Designing a nanobody against a DUF504 domain-containing protein from Candidatus Woesearchaeota archaeon

The target is a DUF504 domain-containing protein from Candidatus Woesearchaeota archaeon, and the binder is a nanobody; residues in both are numbered sequentially along the chains shown here.

Target sequence: MIFIKDYLNKIRWDDRMKPEEYTLTYLDRNKEEKEVPYLEIKEIGDDYIRVEKDKNKGFVEIPMHRIRKIKKSGFIVWQRYGTKEI

Starting nanobody sequence: QVQLVESGGGLVQAGGSLRLACIASGRISSRYYMAWFRQAPGKEREFVAAIGLRYGFTYYGESVKGRFTISRDNAKNTVYLQMNRLKPEDTAVYFCAATKYLPGGPPSASSYDFWGQGTQVTVSS

In silico complex, binder last:
């Protein structure tokens, strides 16, 4: 299984992958699923990502362990299976 | 068939700034990734920063994060490295590199197909 950070970086640096085709699903603090386009990620850190909160109004920081799925054109290409990423 | 020419190097006092430019020519396109590497005497090349030309994603080496900024001007096929708060340990020859494919990520020097000749940056104390 590829780690989430490595998958997110692969989308940025592999010419065969088109970032605009990808979305992420994460759990917010209320354990509700939220979906965000990959292109709204402004930073991939060691154990978090920052996504654009509002047009130039700041960012939401999402811990990587709360990212549940990555979809390519609506199809799941990465997901957690009941076990937290190490 | 991509040619890279670096410029902007020189001598600067510690705490100062320099702006490097890398002009690309030949079969360059927005699908390329460009990076800066540096090499001090007797050391291996060190990754400095990278930028994707199409989407503008950036990536920084830990030793320069927060001090250096990489940017691009696709109309001029040019990538810049703004180097602030320079330290003597930043002294090196700075090389521009380019490729279409980075499967191992930006820091892997072996992934880059095209290289410039380098420009010397010297930071005095």
């Amino acid at each position: 299984m590829i780690f989430i950070k490595d998958y997110l970086n692969k989308i940025r640096w592999d010419d065969r992958m088109k970032p605009e085709e990808y979305t992420l699903t994460y759990l917010d603090r209320n354990k509700e699923e939220k979906e965000v386009p990959y292109l709204e990620i402004k930073e991939i850190g060691d154990d978090y990502i920052r996504v654009e909160k509002d047009k130039n109004k700041g960012f939401v920081e999402i811990p990587m362990h709360r990212i549940r799925k990555i979809k390519k054109s609506g199809f799941i290409v990465w997901q957690r299976y009941g076990t937290k990423e190490i | 068939q991509v040619q890279l020419v670096e410029s902007g190097g020189g001598l600067v006092q510690a705490g100062g700034s320099l702006r490097l430019a890398c002009i690309a020519s030949g079969r360059i396109s927005s699908r390329y990734y460009m990076a800066w590497f540096r090499q001090a005497p007797g050391k291996e090349r060190e990754f400095v920063a990278a930028i994707g030309l199409r989407y503008g994603f950036t990536y920084y080496g830990e030793s320069v994060k927060g001090r250096f900024t990489i940017s691009r001007d696709n109309a001029k096929n040019t990538v810049y490295l703004q180097m602030n708060r320079l330290k003597p340990e930043d002294t090196a020859v700075y090389f521009c590199a380019a490729t279409k494919y980075l499967p191992g990520g930006p820091p892997s020097a072996s992934s880059y197909d095209f290289w410039g000749q380098g420009t010397q940056v010297t930071v005095s104390s």

Everything below is computed, structures and binding effects alike: none of these proteins has been made or tested in a laboratory.

The first variant carries two substitutions, Tyr55 to Leu in CDR2 and Tyr101 to Asn in CDR3. In the starting design, Tyr55 lies against Pro19 and Glu20 of the target and hydrogen-bonds to Glu20, while Tyr101 rests on the target's Arg16 and hydrogen-bonds to it. Predicted affinity falls, and the starting design remains the parent. The model does not place either new side chain reliably. Leu cannot replace the hydrogen bond of Tyr55, which may be part of the reason, but the two substitutions are not separated.

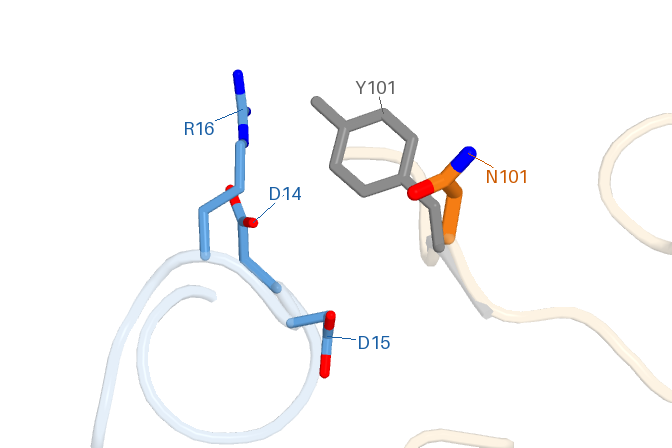
The Tyr101 to Asn substitution laid onto the earlier design's pose, near target residues Asp14, Asp15 and Arg16, with the old side chain in gray, the new one in orange and the target's residues in blue. These views use one predicted model apiece and draw its polar contacts as dashes; the text goes by what most predictions agree on, which may be fewer bonds.

Another variant combines Phe57 to Trp in CDR2 with Pro103 to Arg and Gly104 to Ser in CDR3. Phe57 sits against the target's Arg12, Trp13, Pro19 and Leu39; Pro103 and Gly104 have no steady contact with the target. The combination is expected to enhance affinity, and it becomes the new parent. Trp57 keeps all the contacts of Phe57 and adds the target's Tyr38, Arg103 just reaches Asp15, and Ser104 still touches nothing. Nearby, Tyr55 now also meets Leu39 and Tyr101 meets Asp15. There are losses too: Arg31 gives up its salt bridge with Asp15, Tyr33 its hydrogen bond to the backbone of Asp15, and Tyr101 its hydrogen bond to Arg16. The larger aromatic surface of Trp is a plausible source of the gain, though the three changes came together.

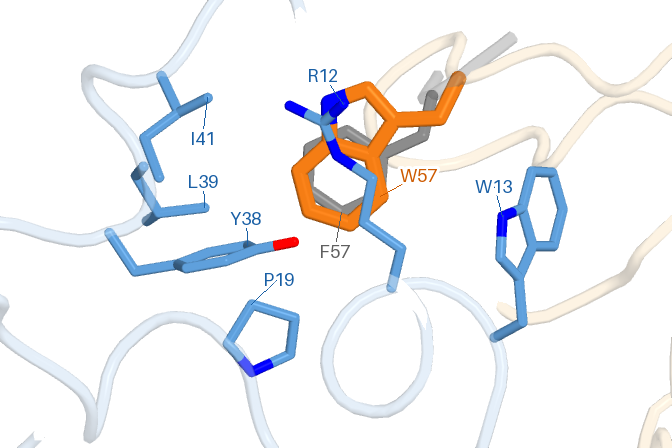
The Phe57 to Trp substitution among target residues Arg12, Trp13, Pro19, Tyr38, Leu39 and Ile41.

Leu102 to Ile, in CDR3, is tested alone. Leu102 packs against the target's Trp13, and its backbone hydrogen-bonds to Asp15. Predicted affinity falls, so Leu102 stays in the parent. The new side chain has no dependable modelled position, so the contacts do not explain the result. Ile is as hydrophobic as Leu and the same size; what differs is a branch closer to the backbone, which may suit this spot less well.

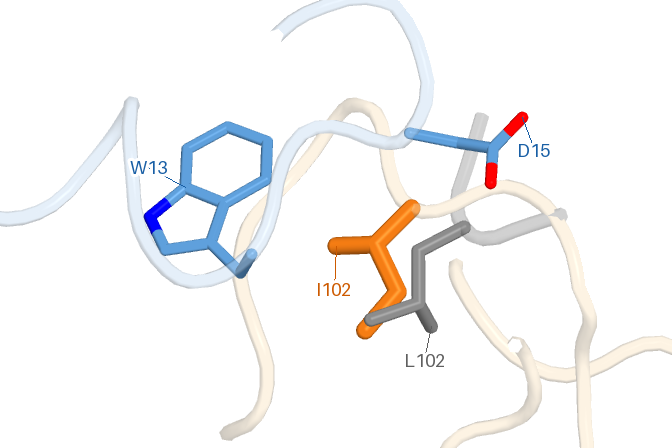
The Leu102 to Ile substitution beside target residues Trp13 and Asp15.

The next variant puts Met at two positions, Tyr33 to Met in CDR1 and Trp57 to Met in CDR2. Tyr33 lies on the target's Trp13, and Trp57 covers Arg12, Trp13, Pro19, Tyr38 and Leu39. Predicted affinity falls sharply, and the parent is unchanged. Neither Met is placed with confidence. Losing the broad aromatic surface of Trp57 is a likely contributor, although this variant alone cannot divide the blame between the two positions.

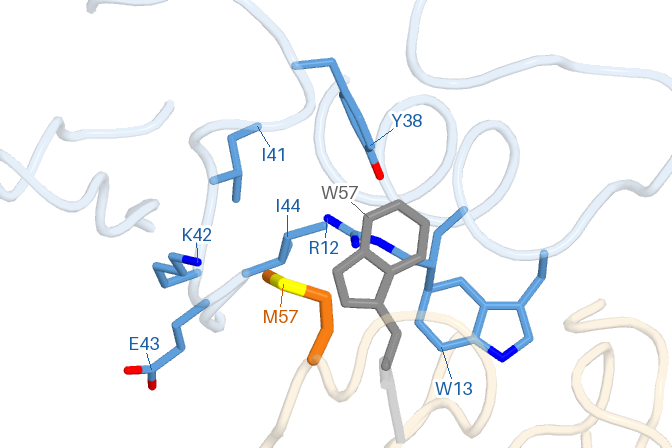
The Trp57 to Met substitution, with target residues Arg12, Trp13, Tyr38, Ile41, Lys42, Glu43 and Ile44.

In CDR2, Tyr55 to Val is paired with Thr58 to Val. Tyr55 packs on the target's Pro19 and Leu39 and hydrogen-bonds to Glu20; Thr58 only grazes Trp13. This pair is expected to reduce affinity by a large margin, and the parent keeps both original residues. The modelled positions of the new side chains are too uncertain to read. Val has neither the ring nor the hydroxyl of Tyr, so it could not hold the hydrogen bond to Glu20, which probably matters here, but a share from Thr58 cannot be excluded.

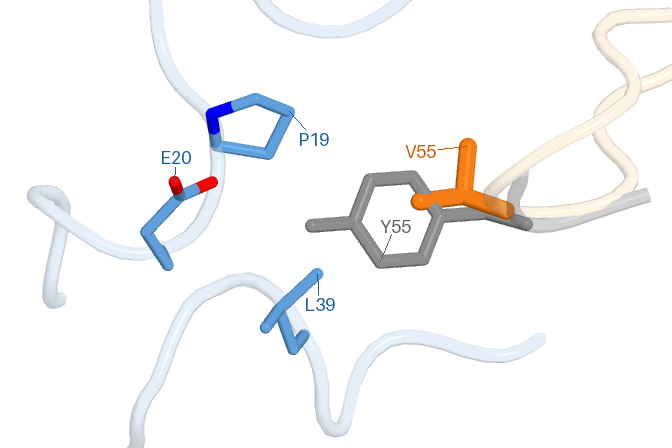
The Tyr55 to Val substitution laid onto the earlier design's pose, near target residues Pro19, Glu20 and Leu39.

Tyr33 to Met returns, this time alongside Trp57 to Phe. The old residues are those already described: Tyr33 on the target's Trp13, and Trp57 spread over Arg12, Trp13, Pro19, Tyr38 and Leu39. Predicted affinity falls, and the parent stands. Once more the new side chains are not reliably placed. The drop is smaller than with Met at both positions, and since Met33 is common to the two variants, the comparison suggests that an aromatic residue at position 57 does less harm than Met.

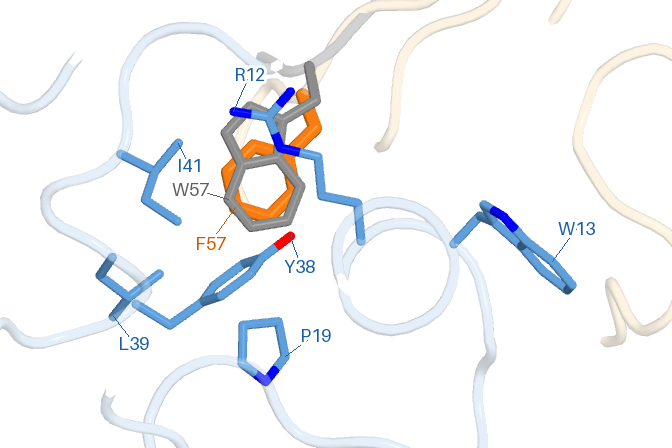
The Trp57 to Phe substitution among target residues Arg12, Trp13, Pro19, Tyr38, Leu39 and Ile41.

Leu102 to Met is another single substitution in CDR3, at the residue that packs on the target's Trp13 and hydrogen-bonds through its backbone to Asp15. Predicted affinity rises, and Met102 enters the parent. Met102 still lies against Trp13, keeps that backbone hydrogen bond and adds one between its backbone and that of Asp15. Arg103 now packs on Asp15, while Trp57 loses its contact with Trp13. Met is hydrophobic like Leu but unbranched and more flexible, which may help it settle against Trp13.

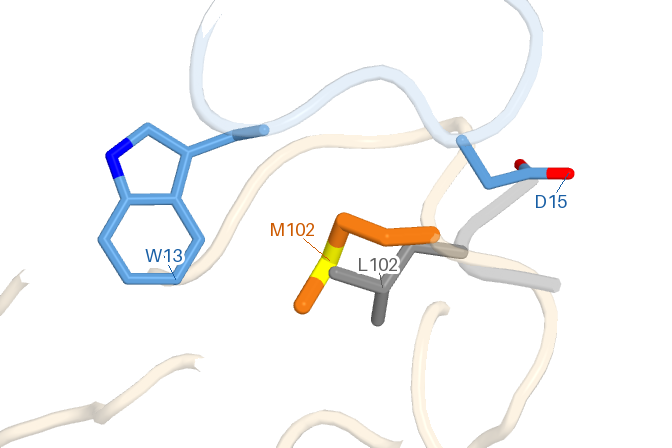
The Leu102 to Met substitution beside target residues Trp13 and Asp15.

A further variant joins Trp57 to Phe in CDR2 with Tyr101 to Asp in CDR3. In the parent, Trp57 packs on Arg12, Pro19, Tyr38 and Leu39 of the target, and Tyr101 on Asp15. Predicted affinity falls steeply, and neither substitution is kept. The model gives no firm position for Phe57 or Asp101. A negative charge placed near the target's Asp15 would be expected to repel it, a reasonable part of the explanation, but the smaller ring at position 57 may also contribute.

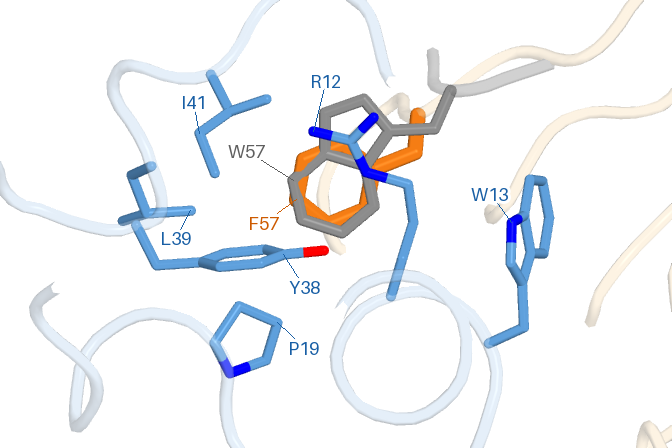
The Trp57 to Phe substitution, with target residues Arg12, Trp13, Pro19, Tyr38, Leu39 and Ile41.

Two neighbors in CDR2 change together: Arg54 to Lys and Tyr55 to Asp. Arg54 has only a slight contact with the target's Glu20, whereas Tyr55 packs on Pro19 and Leu39 and hydrogen-bonds to Glu20. The pair is expected to reduce affinity strongly, so the parent does not change. No trustworthy placement is available for either new residue. Lys keeps the positive charge of Arg, but Asp removes the aromatic ring and brings a negative charge towards Glu20, so Asp55 is the likelier culprit, though this is not isolated.

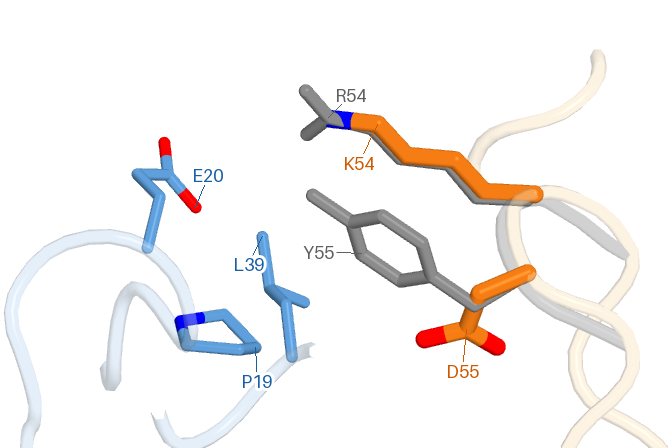
The Tyr55 to Asp and Arg54 to Lys substitutions laid onto the earlier design's pose, near target residues Pro19, Glu20 and Leu39.

Position 102 is tested again with Met102 to Tyr alone. Met102 packs on the target's Trp13 and makes two kinds of hydrogen bond to Asp15 through its backbone, one of them to the backbone of Asp15. Predicted affinity falls by a large margin, and Met102 is retained. Tyr102 still rests on Trp13, but its backbone hydrogen bonds to Asp15 are gone. Arg103 also loses its packing on Asp15 and its salt bridge with it, and no longer sits close to the like-charged Arg16. The bulkier side chain may be shifting this part of CDR3 away from Asp15.

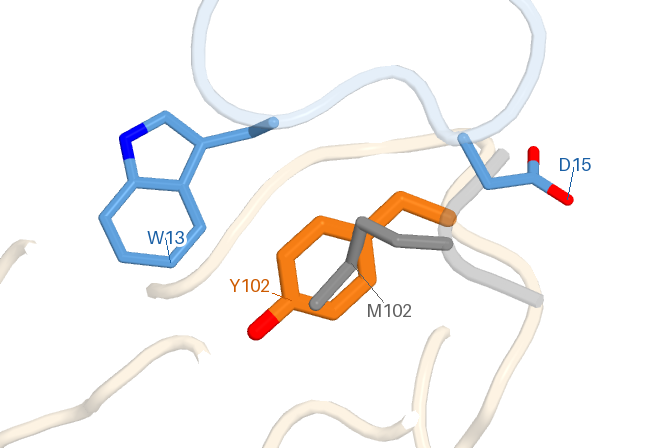
The Met102 to Tyr substitution beside target residues Trp13 and Asp15.

Tyr33 to Val in CDR1 is combined with Ser111 to Asp, late in CDR3. Tyr33 packs on the target's Trp13 and Asp15; Ser111 has no steady contact. Predicted affinity rises, and both substitutions pass into the new parent. Val33 keeps Trp13 but not Asp15, and Asp111 remains clear of the target. Trp57 regains its contact with Trp13, while Arg103 no longer packs on Asp15. These contacts do not settle why the pair does better, or which member is responsible; they do suggest that a small hydrophobic residue is tolerated at position 33.

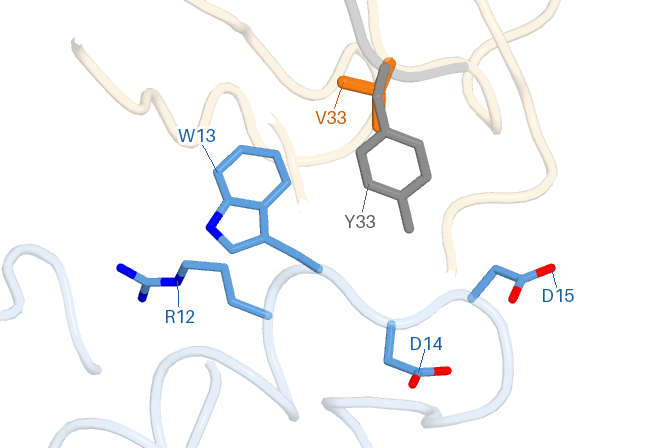
The Tyr33 to Val substitution near target residues Arg12, Trp13, Asp14 and Asp15.

The next pair is Tyr59 to Phe in CDR2 and Arg103 to Asn in CDR3. Tyr59 packs on the target's Trp13. Arg103 forms a salt bridge with Asp15 and packs on Arg16, despite the like charge there. Predicted affinity falls, and the parent is kept. Phe59 still covers Trp13, while Asn103 hydrogen-bonds to Arg16 but has no salt bridge with Asp15. Asn is uncharged, so the lost charge pairing is the more likely cause, with the loss of the Tyr59 hydroxyl not ruled out.

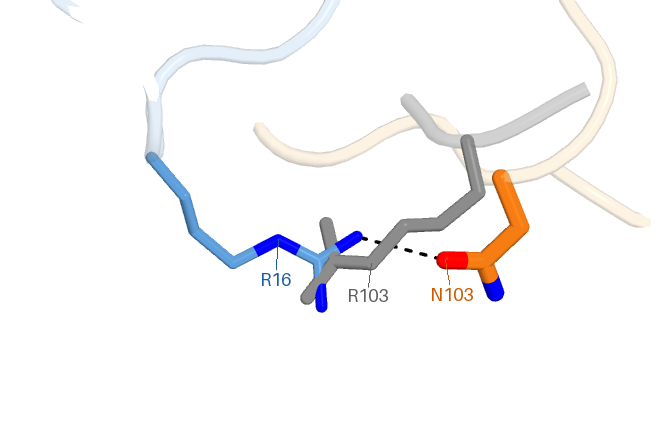
The Arg103 to Asn substitution near target residue Arg16, with the old binder laid onto the new pose.

Three substitutions arrive together in another variant: Trp57 to Phe in CDR2, and Tyr101 to Ser and Arg103 to Trp in CDR3. Trp57 covers the target's Arg12, Trp13, Pro19, Tyr38 and Leu39, Tyr101 has a marginal contact with Asp15, and Arg103 pairs with Asp15 while packing on Arg16. Predicted affinity drops heavily, and none of the three is adopted. Phe57 retains Arg12, Trp13 and Pro19 but loses Tyr38 and Leu39; Ser101 touches Asp15 as lightly as before; Trp103 finds no steady partner. A gained contact between Tyr55 and Pro19 does not compensate. The smaller ring at 57 and the missing charge at 103 are both plausible causes.

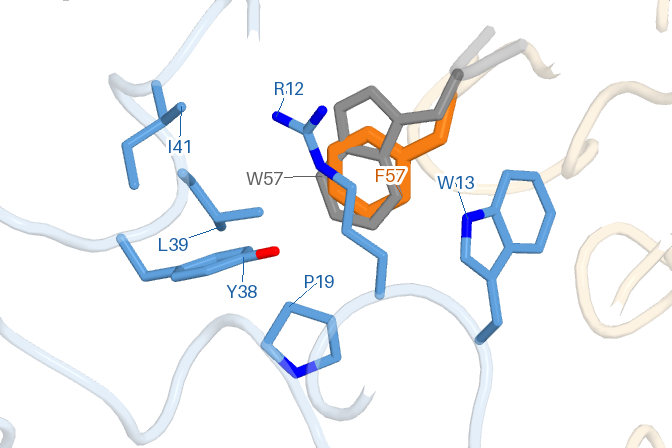
The Trp57 to Phe substitution among target residues Arg12, Trp13, Pro19, Tyr38, Leu39 and Ile41.

Ile51 to Ser is a lone change in CDR2. Ile51 only brushes the target's Trp13. Even so, it is expected to reduce affinity greatly, and Ile51 stays. Ser51 has no confident modelled position, and so slight an original contact does not account for so large a fall. Replacing a hydrophobic side chain with a small polar one may disturb the CDR2 loop itself, but that is a guess.

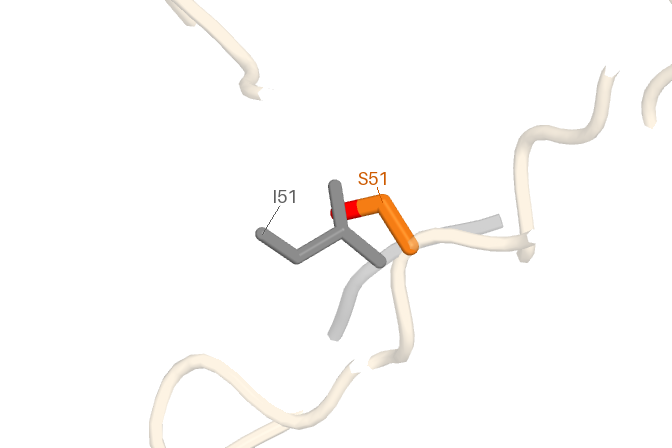
The Ile51 to Ser substitution, with no target residue close enough to be drawn.

Also in CDR2, Gly52 to Leu is coupled with Tyr59 to Ala. Gly52 has a faint contact with the target's Trp13, and Tyr59 packs on the same residue. The pair is expected to enhance affinity, and it defines the new parent. Leu52 now packs on Trp13, Ala59 keeps only a trace of contact with it, and Tyr55 gains packing on Pro19. The hydrophobic surface of Leu52 probably makes up for what Tyr59 gave, although neither substitution is tested alone.

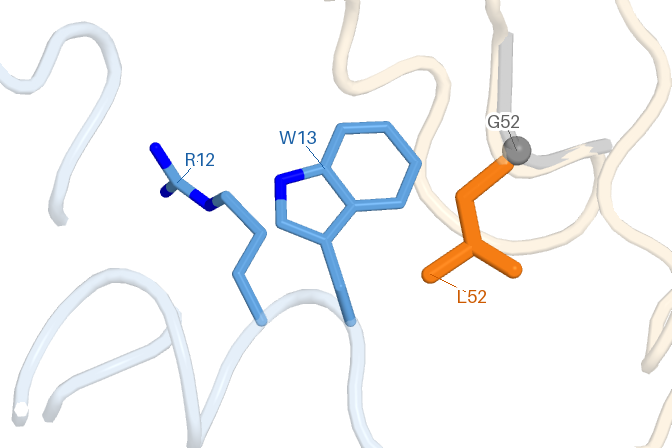
The Gly52 to Leu substitution beside target residues Arg12 and Trp13.

A variant with Tyr55 to Phe in CDR2 and Tyr101 to Arg and Met102 to His in CDR3 follows. In the parent, Tyr55 packs on the target's Pro19 and Leu39 and hydrogen-bonds to Glu20, Tyr101 packs on Asp15, and Met102 packs on Trp13 with a backbone-to-backbone hydrogen bond to Asp15. Predicted affinity falls, and the parent holds. Phe55 keeps its packing but not the hydrogen bond, and Arg101 barely reaches Asp15. His102 packs on Asp15 rather than Trp13, hydrogen-bonds to the backbone of Trp13, and keeps backbone hydrogen bonding to Asp15. Arg54 gains a salt bridge with Glu20 and Ala59 packs on Trp13, but Trp57 and Pro106 both let go of Trp13. Reduced hydrophobic cover over Trp13 is a likely factor among several.

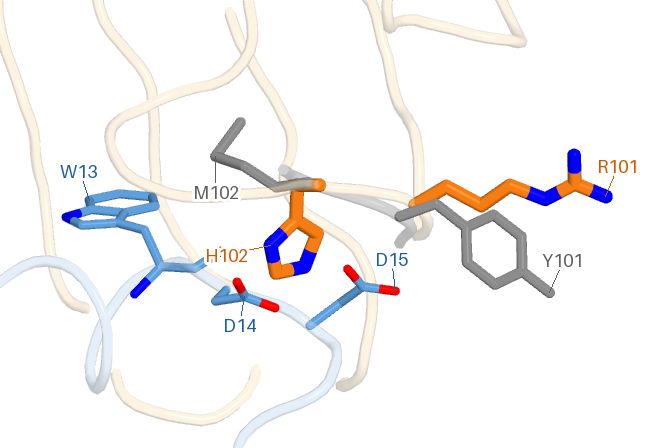
The Met102 to His and Tyr101 to Arg substitutions near target residues Trp13, Asp14 and Asp15.

The best design overall is therefore the parent that carries Leu52 and Ala59. Relative to the start it also has Val33, Trp57, Met102, Arg103, Ser104 and Asp111, and its predicted affinity is far higher.

Sequence of the best design: QVQLVESGGGLVQAGGSLRLACIASGRISSRYVMAWFRQAPGKEREFVAAILLRYGWTAYGESVKGRFTISRDNAKNTVYLQMNRLKPEDTAVYFCAATKYMRSGPPSASDYDFWGQGTQVTVSS

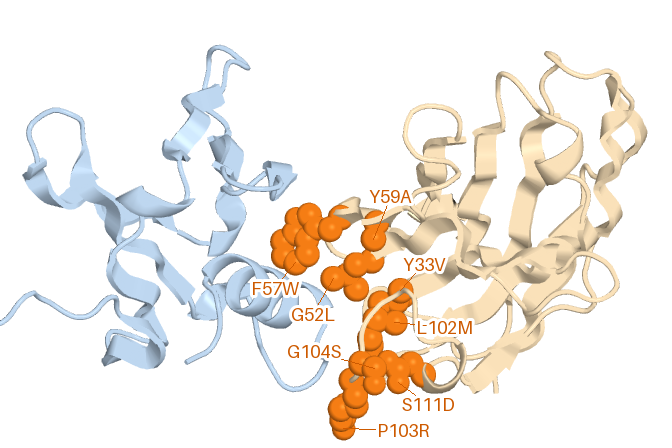
The whole complex of the best design, with the target in pale blue, the binder in pale orange and the side chains that differ from the start as orange spheres.

What the predictions favor is a binder that surrounds the target's Trp13 with hydrophobic side chains and holds the polar residues at its edges. In the best design, Val33, Leu52, Trp57, Met102 and Pro106 all pack on Trp13. Position 57 favors a large aromatic residue: Trp also covers Arg12, Pro19, Tyr38 and Leu39, and every return to Phe comes with a predicted loss, though always alongside other changes. Position 102 gives the cleanest lesson, since Leu, Ile, Met and Tyr are compared by single substitutions: Met is favored, Leu is next, and Ile and Tyr are worse than the residues they replace.

Position 55 favors Tyr, which packs on Pro19 and Leu39 and hydrogen-bonds to Glu20. Leu, Val, Asp and Phe all appear there in weaker variants, never alone. Position 103 favors a positive charge to pair with Asp15, and position 101 is best left as Tyr; the evidence for both comes from combined substitutions. Ile51 deserves to be kept despite its slight contact. Val33 and the pairing of Leu52 with Ala59 are good choices in this setting, but their separate contributions are unknown.

The predictions advise against acidic side chains facing Asp15 or Glu20, against trimming the aromatic surface at position 57, and against bulk at position 102 that costs the backbone hydrogen bonds to Asp15.